User: A tryptophan sits on a helix in the site I want to bind on this nuclear transport factor 2 family protein.

Target: MKTTQEVLDRHLALFGEGDMDGILADYDDSSIIITPERTYRGLDEIPWFFEGLFADFGQEGAVANIDLQKVEGDIAYITWSGETPDKVYEFCTDTFVVQDGVITTQTYGGKIESK

Starting minibinder: SKEEEEERQKREVEELIRKIKEMLENGDITSEKYRELVKAQDKIQNEIDPSEISPELKKRIYEFFELKWEFLKALKEKLRQ

Predicted starting complex, target first:
Amino acid sequence: MKTTQEVLDRHLALFGEGDMDGILADYDDSSIIITPERTYRGLDEIPWFFEGLFADFGQEGAVANIDLQKVEGDIAYITWSGETPDKVYEFCTDTFVVQDGVITTQTYGGKIESK
Amino acid sequence: SKEEEEERQKREVEELIRKIKEMLENGDITSEKYRELVKAQDKIQNEIDPSEISPELKKRIYEFFELKWEFLKALKEKLRQ
């Protein structure tokens, strides 16, 4: 069984690789991602959330940096920043609740400015 | 109305699909074209809630996403040369 830290490490590596299928393997139909705009529920909707991020960070010259990582029991927490041709991700944060190797709840928020 | 808005969204997505297919067929694969696709996707994701649209529209949007991935892969291969 994967620890919370192992799940986080895998998640960040797969995001850096742009690996949609790999990232989605850590979620199931009960998972949710809560954002300021909407909640993405299950494997029907969660890919939609990642399609946005992968589109932005798949552009030439796009960069992302993990600024802080913390793991407390079943909870992983990151802050991060990035830049794409069109946007600056000035400060972003995610929290992951991991149970039995599955991300059951995630929150996402960030200050993102269009250039 | 919801029905009129969904028909408009379907037409927009269908046009994006047509455009990507043409760009792929013609070899018109550039970083600037990809940025246009990213902006189009951003508009879709800001305007459309996946929980509130028909399965038919959702399927077409995922087709657009798949073609965009194909475009990006072709772009990265071209830039590697």

Expert: Several binder side chains surround that residue, the target's Trp48. All structures here are predicted, and every outcome is computed from them rather than measured. Each mutant alters the best binder so far, called the parent.

User: What do Asp42Arg and Trp69Arg do? Asp42 pairs with target Lys87, while Trp69 touches target Met20 and Phe54 and hydrogen-bonds to Glu51.

Expert: This mutant comes out ahead in the prediction and becomes the parent. Arg42 forms salt bridges with target Asp56 and Asp86, despite Lys87 nearby. Arg69 pairs with target Glu51 and still touches Met20. Positive charge probably suits this acidic surface, though neither mutation is tested alone.

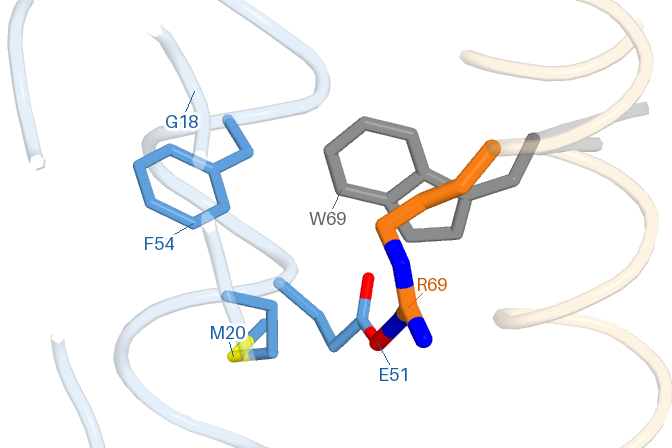
Trp69Arg, with the old side chain gray, the new orange, and target Gly18, Met20, Glu51 and Phe54 blue. In every panel, a dashed line is a polar contact in that particular model; some don't hold up in repeat predictions, and the text doesn't count them.

User: And Ser51Thr, where the binder's loop grazes target Glu45?

Expert: The prediction puts it behind. Thr51 rests against Glu45, but binder Ile44 leaves target Trp48, perhaps because the branched side chain shifts the loop.

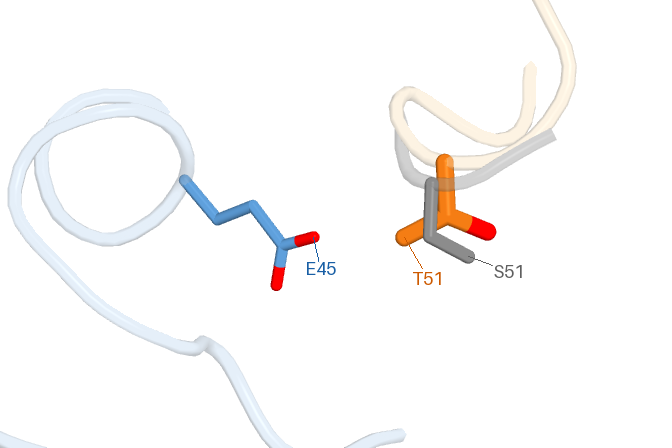
Ser51Thr beside target Glu45.

User: Asp49 and Lys58 form salt bridges with target Arg38 and Asp44, respectively. What about Asp49Trp with Lys58Tyr?

Expert: That pair comes out far behind. Trp49 contacts target Arg38, Tyr40 and Glu45, while Tyr58 reaches target Trp48 and the Asp44 backbone. These contacts apparently cannot replace the lost charge pairs.

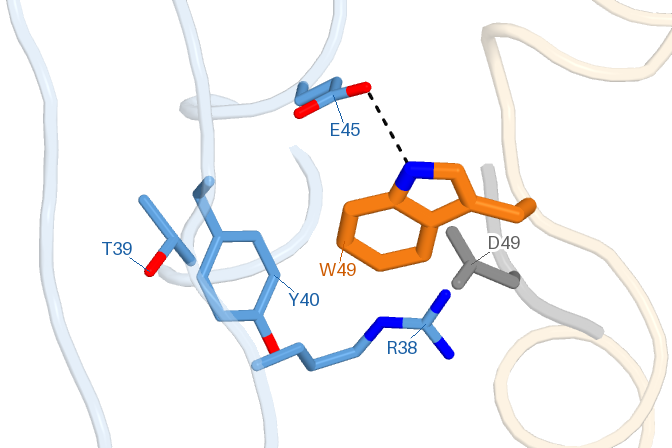
Asp49Trp near target Arg38, Tyr40 and Glu45.

User: Suppose Gln41Met accompanies Ser51Gln? Gln41 hydrogen-bonds to the backbone of target Glu51, and Ser51 brushes target Glu45.

Expert: The mutant falls far behind, with no reliable placement predicted. Methionine cannot donate that hydrogen bond, which may contribute.

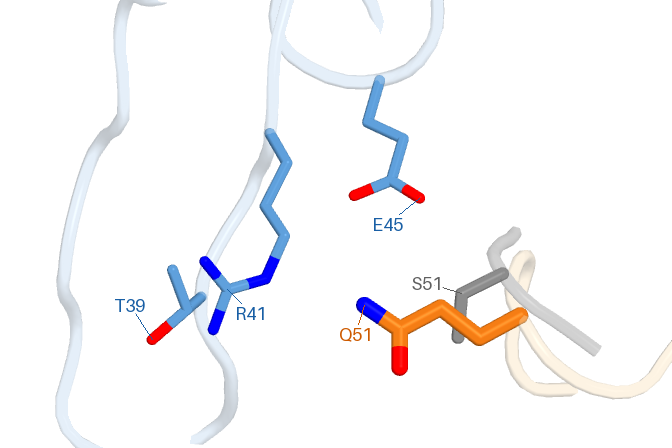
Ser51Gln near target Thr39, Arg41 and Glu45.

User: What does Gln41Ala alone do at that backbone contact?

Expert: It lands far behind in the prediction. Ala41 makes no lasting contact, and binder Tyr34 loses its hydrogen bond to target Ala55. Gains elsewhere do not compensate, suggesting that glutamine anchors the binder's second helix.

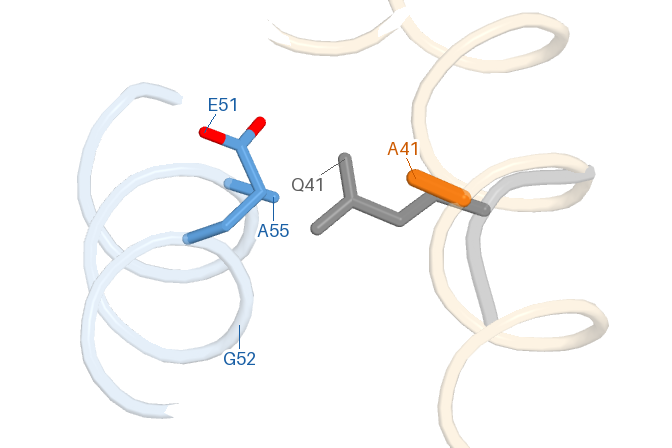
Gln41Ala facing target Glu51, Gly52 and Ala55.

User: How about Gln41Asn with Phe65Thr? Phe65, on the third helix, lies against target Trp48 and Glu51.

Expert: Together they come out far behind, and the modelled complex is uncertain. Asparagine may be too short to reach the backbone, and threonine too small to cover Trp48.

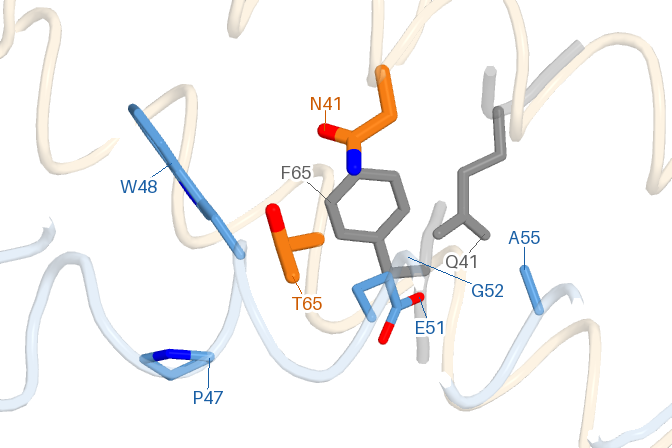
Phe65Thr and Gln41Asn around target Trp48, Glu51 and Ala55.

User: Pro50 sits against target Arg38 and Trp48, and Leu79 skims target Glu60. What follows from Pro50Ala plus Leu79Val?

Expert: The prediction leaves this mutant far behind. Ala50 keeps Trp48 but loses Arg38, and Val79 has no stable partner. Proline's rigidity may shape the loop, though its effect is not isolated.

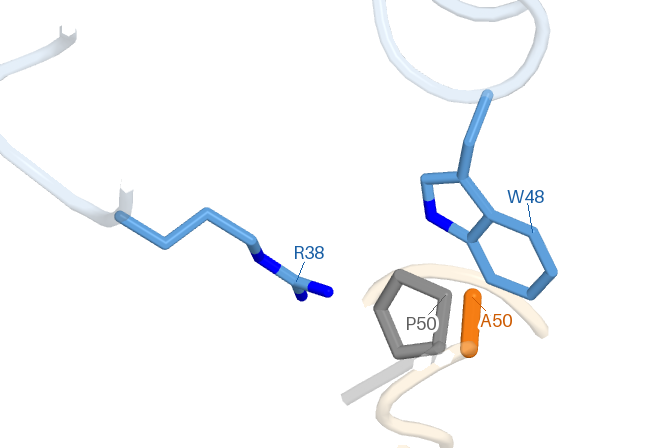
Pro50Ala beside target Arg38 and Trp48.

User: And Asp49Leu with Phe65His, changing the partner of target Arg38 and the ring against target Trp48?

Expert: They come out far behind, without a dependable predicted arrangement. Leucine cannot form the salt bridge and histidine is more polar than phenylalanine, so either could be responsible.

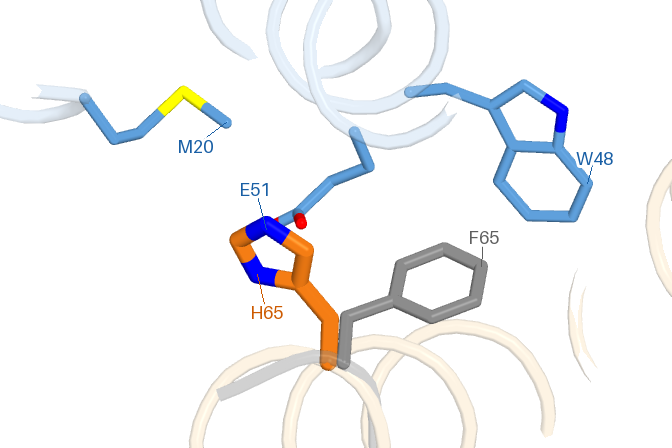
Phe65His overlaid on the parent's pose, near target Met20, Trp48 and Glu51.

User: Ser31, on the second helix, hydrogen-bonds to target Glu60. How does Ser31Trp fare?

Expert: It comes out far ahead in the prediction and is carried forward. Trp31 lies across target Gln59 and Glu60, so its broad ring plausibly helps this parent by covering more of that loop.

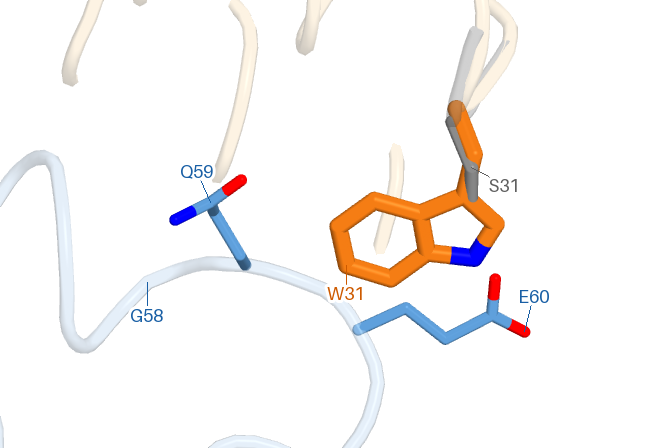
Ser31Trp beside target Gly58, Gln59 and Glu60.

User: What about Ile48Glu with Tyr62Ile? Binder Ile48 touches target Trp48. Tyr62 rests on target Pro47 and Trp48 and hydrogen-bonds to the backbone at Asp44 and Trp48.

Expert: This mutant drops far behind. Binder Glu48 keeps the tryptophan contact and adds a backbone hydrogen bond with target Arg38, but Ile62 scarcely reaches the target. Losing tyrosine's ring and hydroxyl may hurt, as may placing charge beside Trp48.

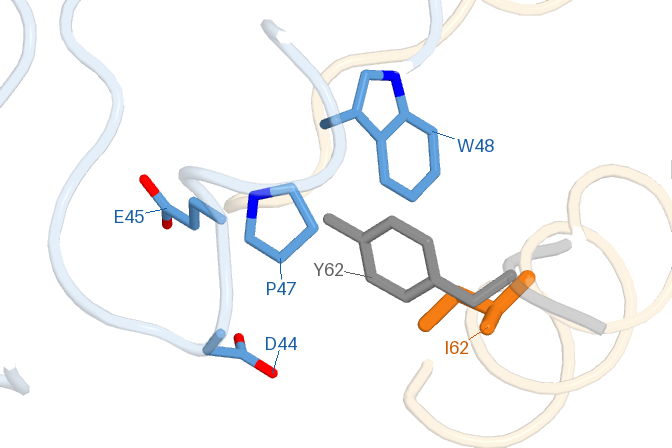
Tyr62Ile near target Asp44, Pro47 and Trp48.

User: And Tyr62Arg with Phe65Gln, at the binder rings bordering target Trp48?

Expert: The prediction places them far behind and settles on no trustworthy pose. Flexible polar side chains probably enclose the tryptophan less well than rings do.

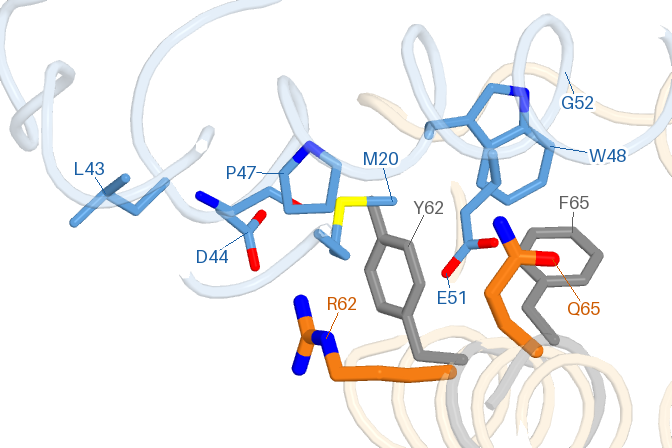
Phe65Gln and Tyr62Arg overlaid on the parent's pose, around target Pro47, Trp48 and Glu51.

User: What happens with Ile48Leu and Lys68Arg? Ile48 contacts target Trp48, while Lys68 only just meets target Ala55.

Expert: The pair comes out ahead, giving a new parent. Leu48 stays against Trp48, and Arg68 leans on Ala55 and pairs with target Glu51. Binder Arg35 also gains a salt bridge to target Asp86. Added charge pairing is a plausible reason, although leucine may contribute.

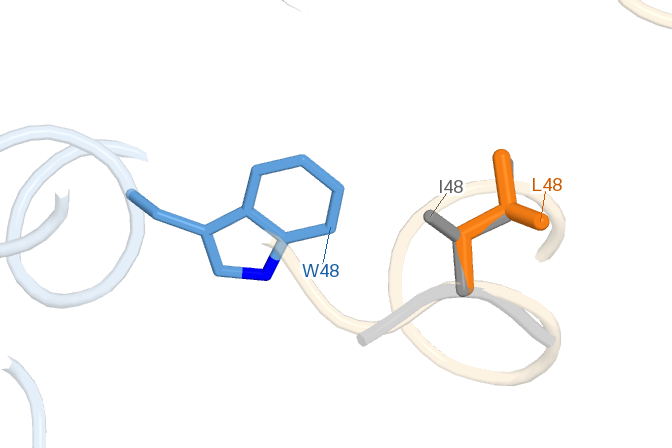
Binder Ile48Leu against target Trp48.

User: How do Trp31Arg and Tyr62Asn compare? Trp31 covers target Gln59 and Glu60, and Tyr62 meets target Asp44, Pro47 and Trp48.

Expert: They come out behind in the prediction. Arg31 pairs with Glu60 and Asn62 hydrogen-bonds to Trp48, but binder Gln45 and Leu48 no longer press against that tryptophan. Looser packing there seems the likely cost.

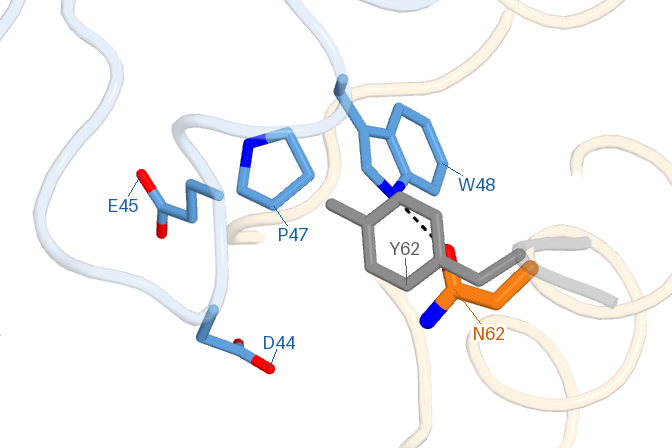
Tyr62Asn near target Asp44, Pro47 and Trp48.

User: And Tyr34Val with Ile53Leu? Tyr34 bonds to the target's Ala55 backbone and touches Gly58 and Gln59, while Ile53 contacts target Trp48.

Expert: The mutant comes out about level, so the parent stays. Val34 merely grazes Gly58, and Leu53 keeps Trp48. The contacts do not explain why losing the tyrosine costs so little.

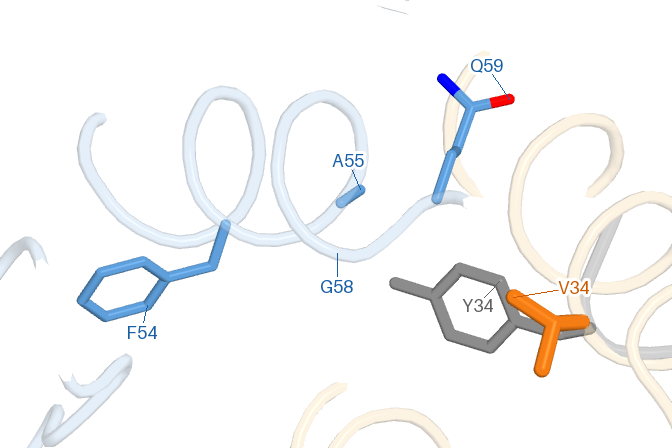
Tyr34Val near target Ala55, Gly58 and Gln59.

User: Ile61 also rests against target Trp48. What does Ile61Leu do?

Expert: The prediction is essentially unchanged, and Ile61 is kept. Leucine makes the same contact, suggesting that either hydrophobic shape fits.

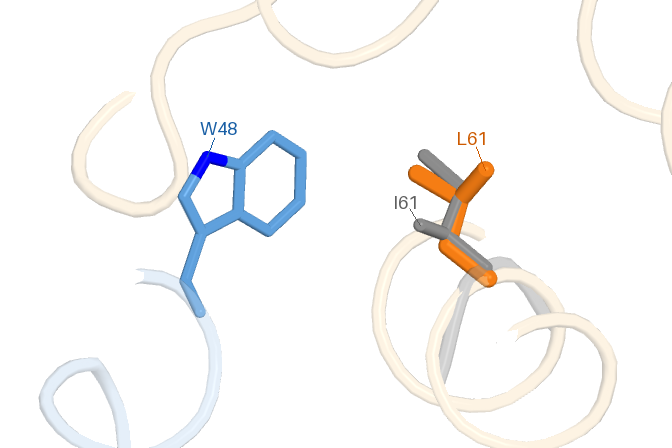
Ile61Leu beside target Trp48.

User: What about Phe65Trp with Arg68His? Phe65 touches target Trp48 and Glu51, and Arg68 meets target Glu51 and Ala55.

Expert: This combination comes out far behind. Trp65 additionally reaches target Pro47, but His68 loses the salt bridge, and binder Gln41 loses its hydrogen bond to the Glu51 backbone. Crowding, lost charge or both could explain it.

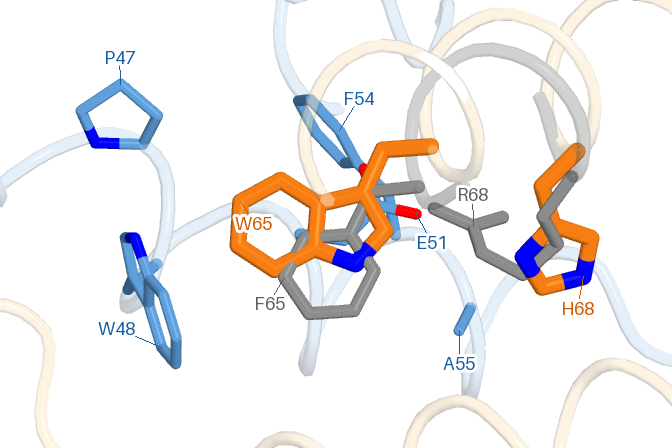
Phe65Trp and Arg68His around target Pro47, Trp48, Glu51 and Ala55.

User: And Trp31Ser, restoring serine where the ring covers target Gln59 and Glu60?

Expert: It is roughly even in the prediction, so Trp31 remains. Ser31 regains its hydrogen bond to Glu60. Tryptophan's earlier large advantage apparently depends on the rest of the binder, and the contacts do not show why.

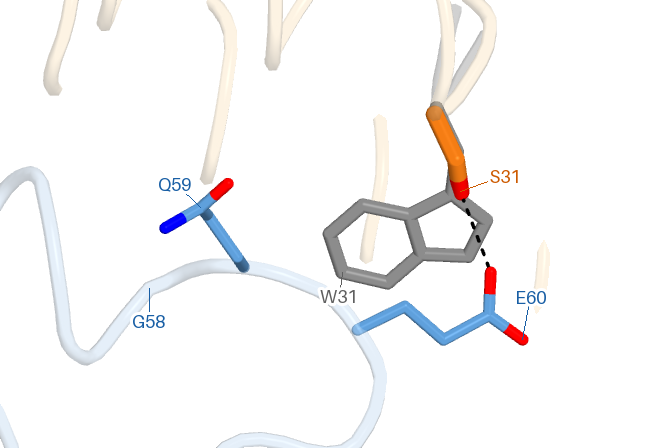
Trp31Ser beside target Gly58, Gln59 and Glu60.

User: Which design is best overall?

Expert: The parent carrying Ser31Trp, Asp42Arg, Ile48Leu, Lys68Arg and Trp69Arg comes out far ahead of the start, with a confidently predicted interface.

Its sequence: SKEEEEERQKREVEELIRKIKEMLENGDITWEKYRELVKAQRKIQNELDPSEISPELKKRIYEFFELRREFLKALKEKLRQ

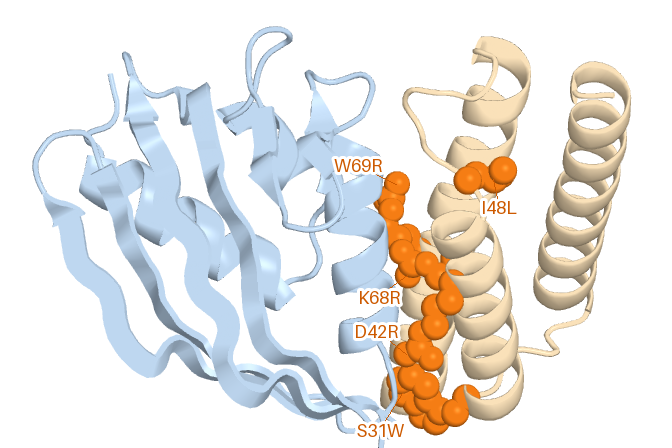
The final complex, with the target pale blue, the binder pale orange and side chains that differ from the start as orange spheres.

User: So what does this target want from a binder?

Expert: The predictions favor enclosing target Trp48 with the binder's aromatic Tyr62 and Phe65, loop residue Pro50, and leucine or isoleucine at positions 48, 53 and 61. They favor binder Gln41 for reaching the target backbone, and complementary charges around it: arginines at 42, 68 and 69 facing target Asp56, Asp86 and Glu51, with Asp49 and Lys58 facing target Arg38 and Asp44. Binder positions 31 and 34 appear more tolerant once the rest is in place.

Most of these preferences rest on paired mutations, so individual roles remain inferences. The predictions argue against shortening binder Gln41, putting threonine at 51, trading salt bridges for bulk, or replacing the rings that border the target's tryptophan.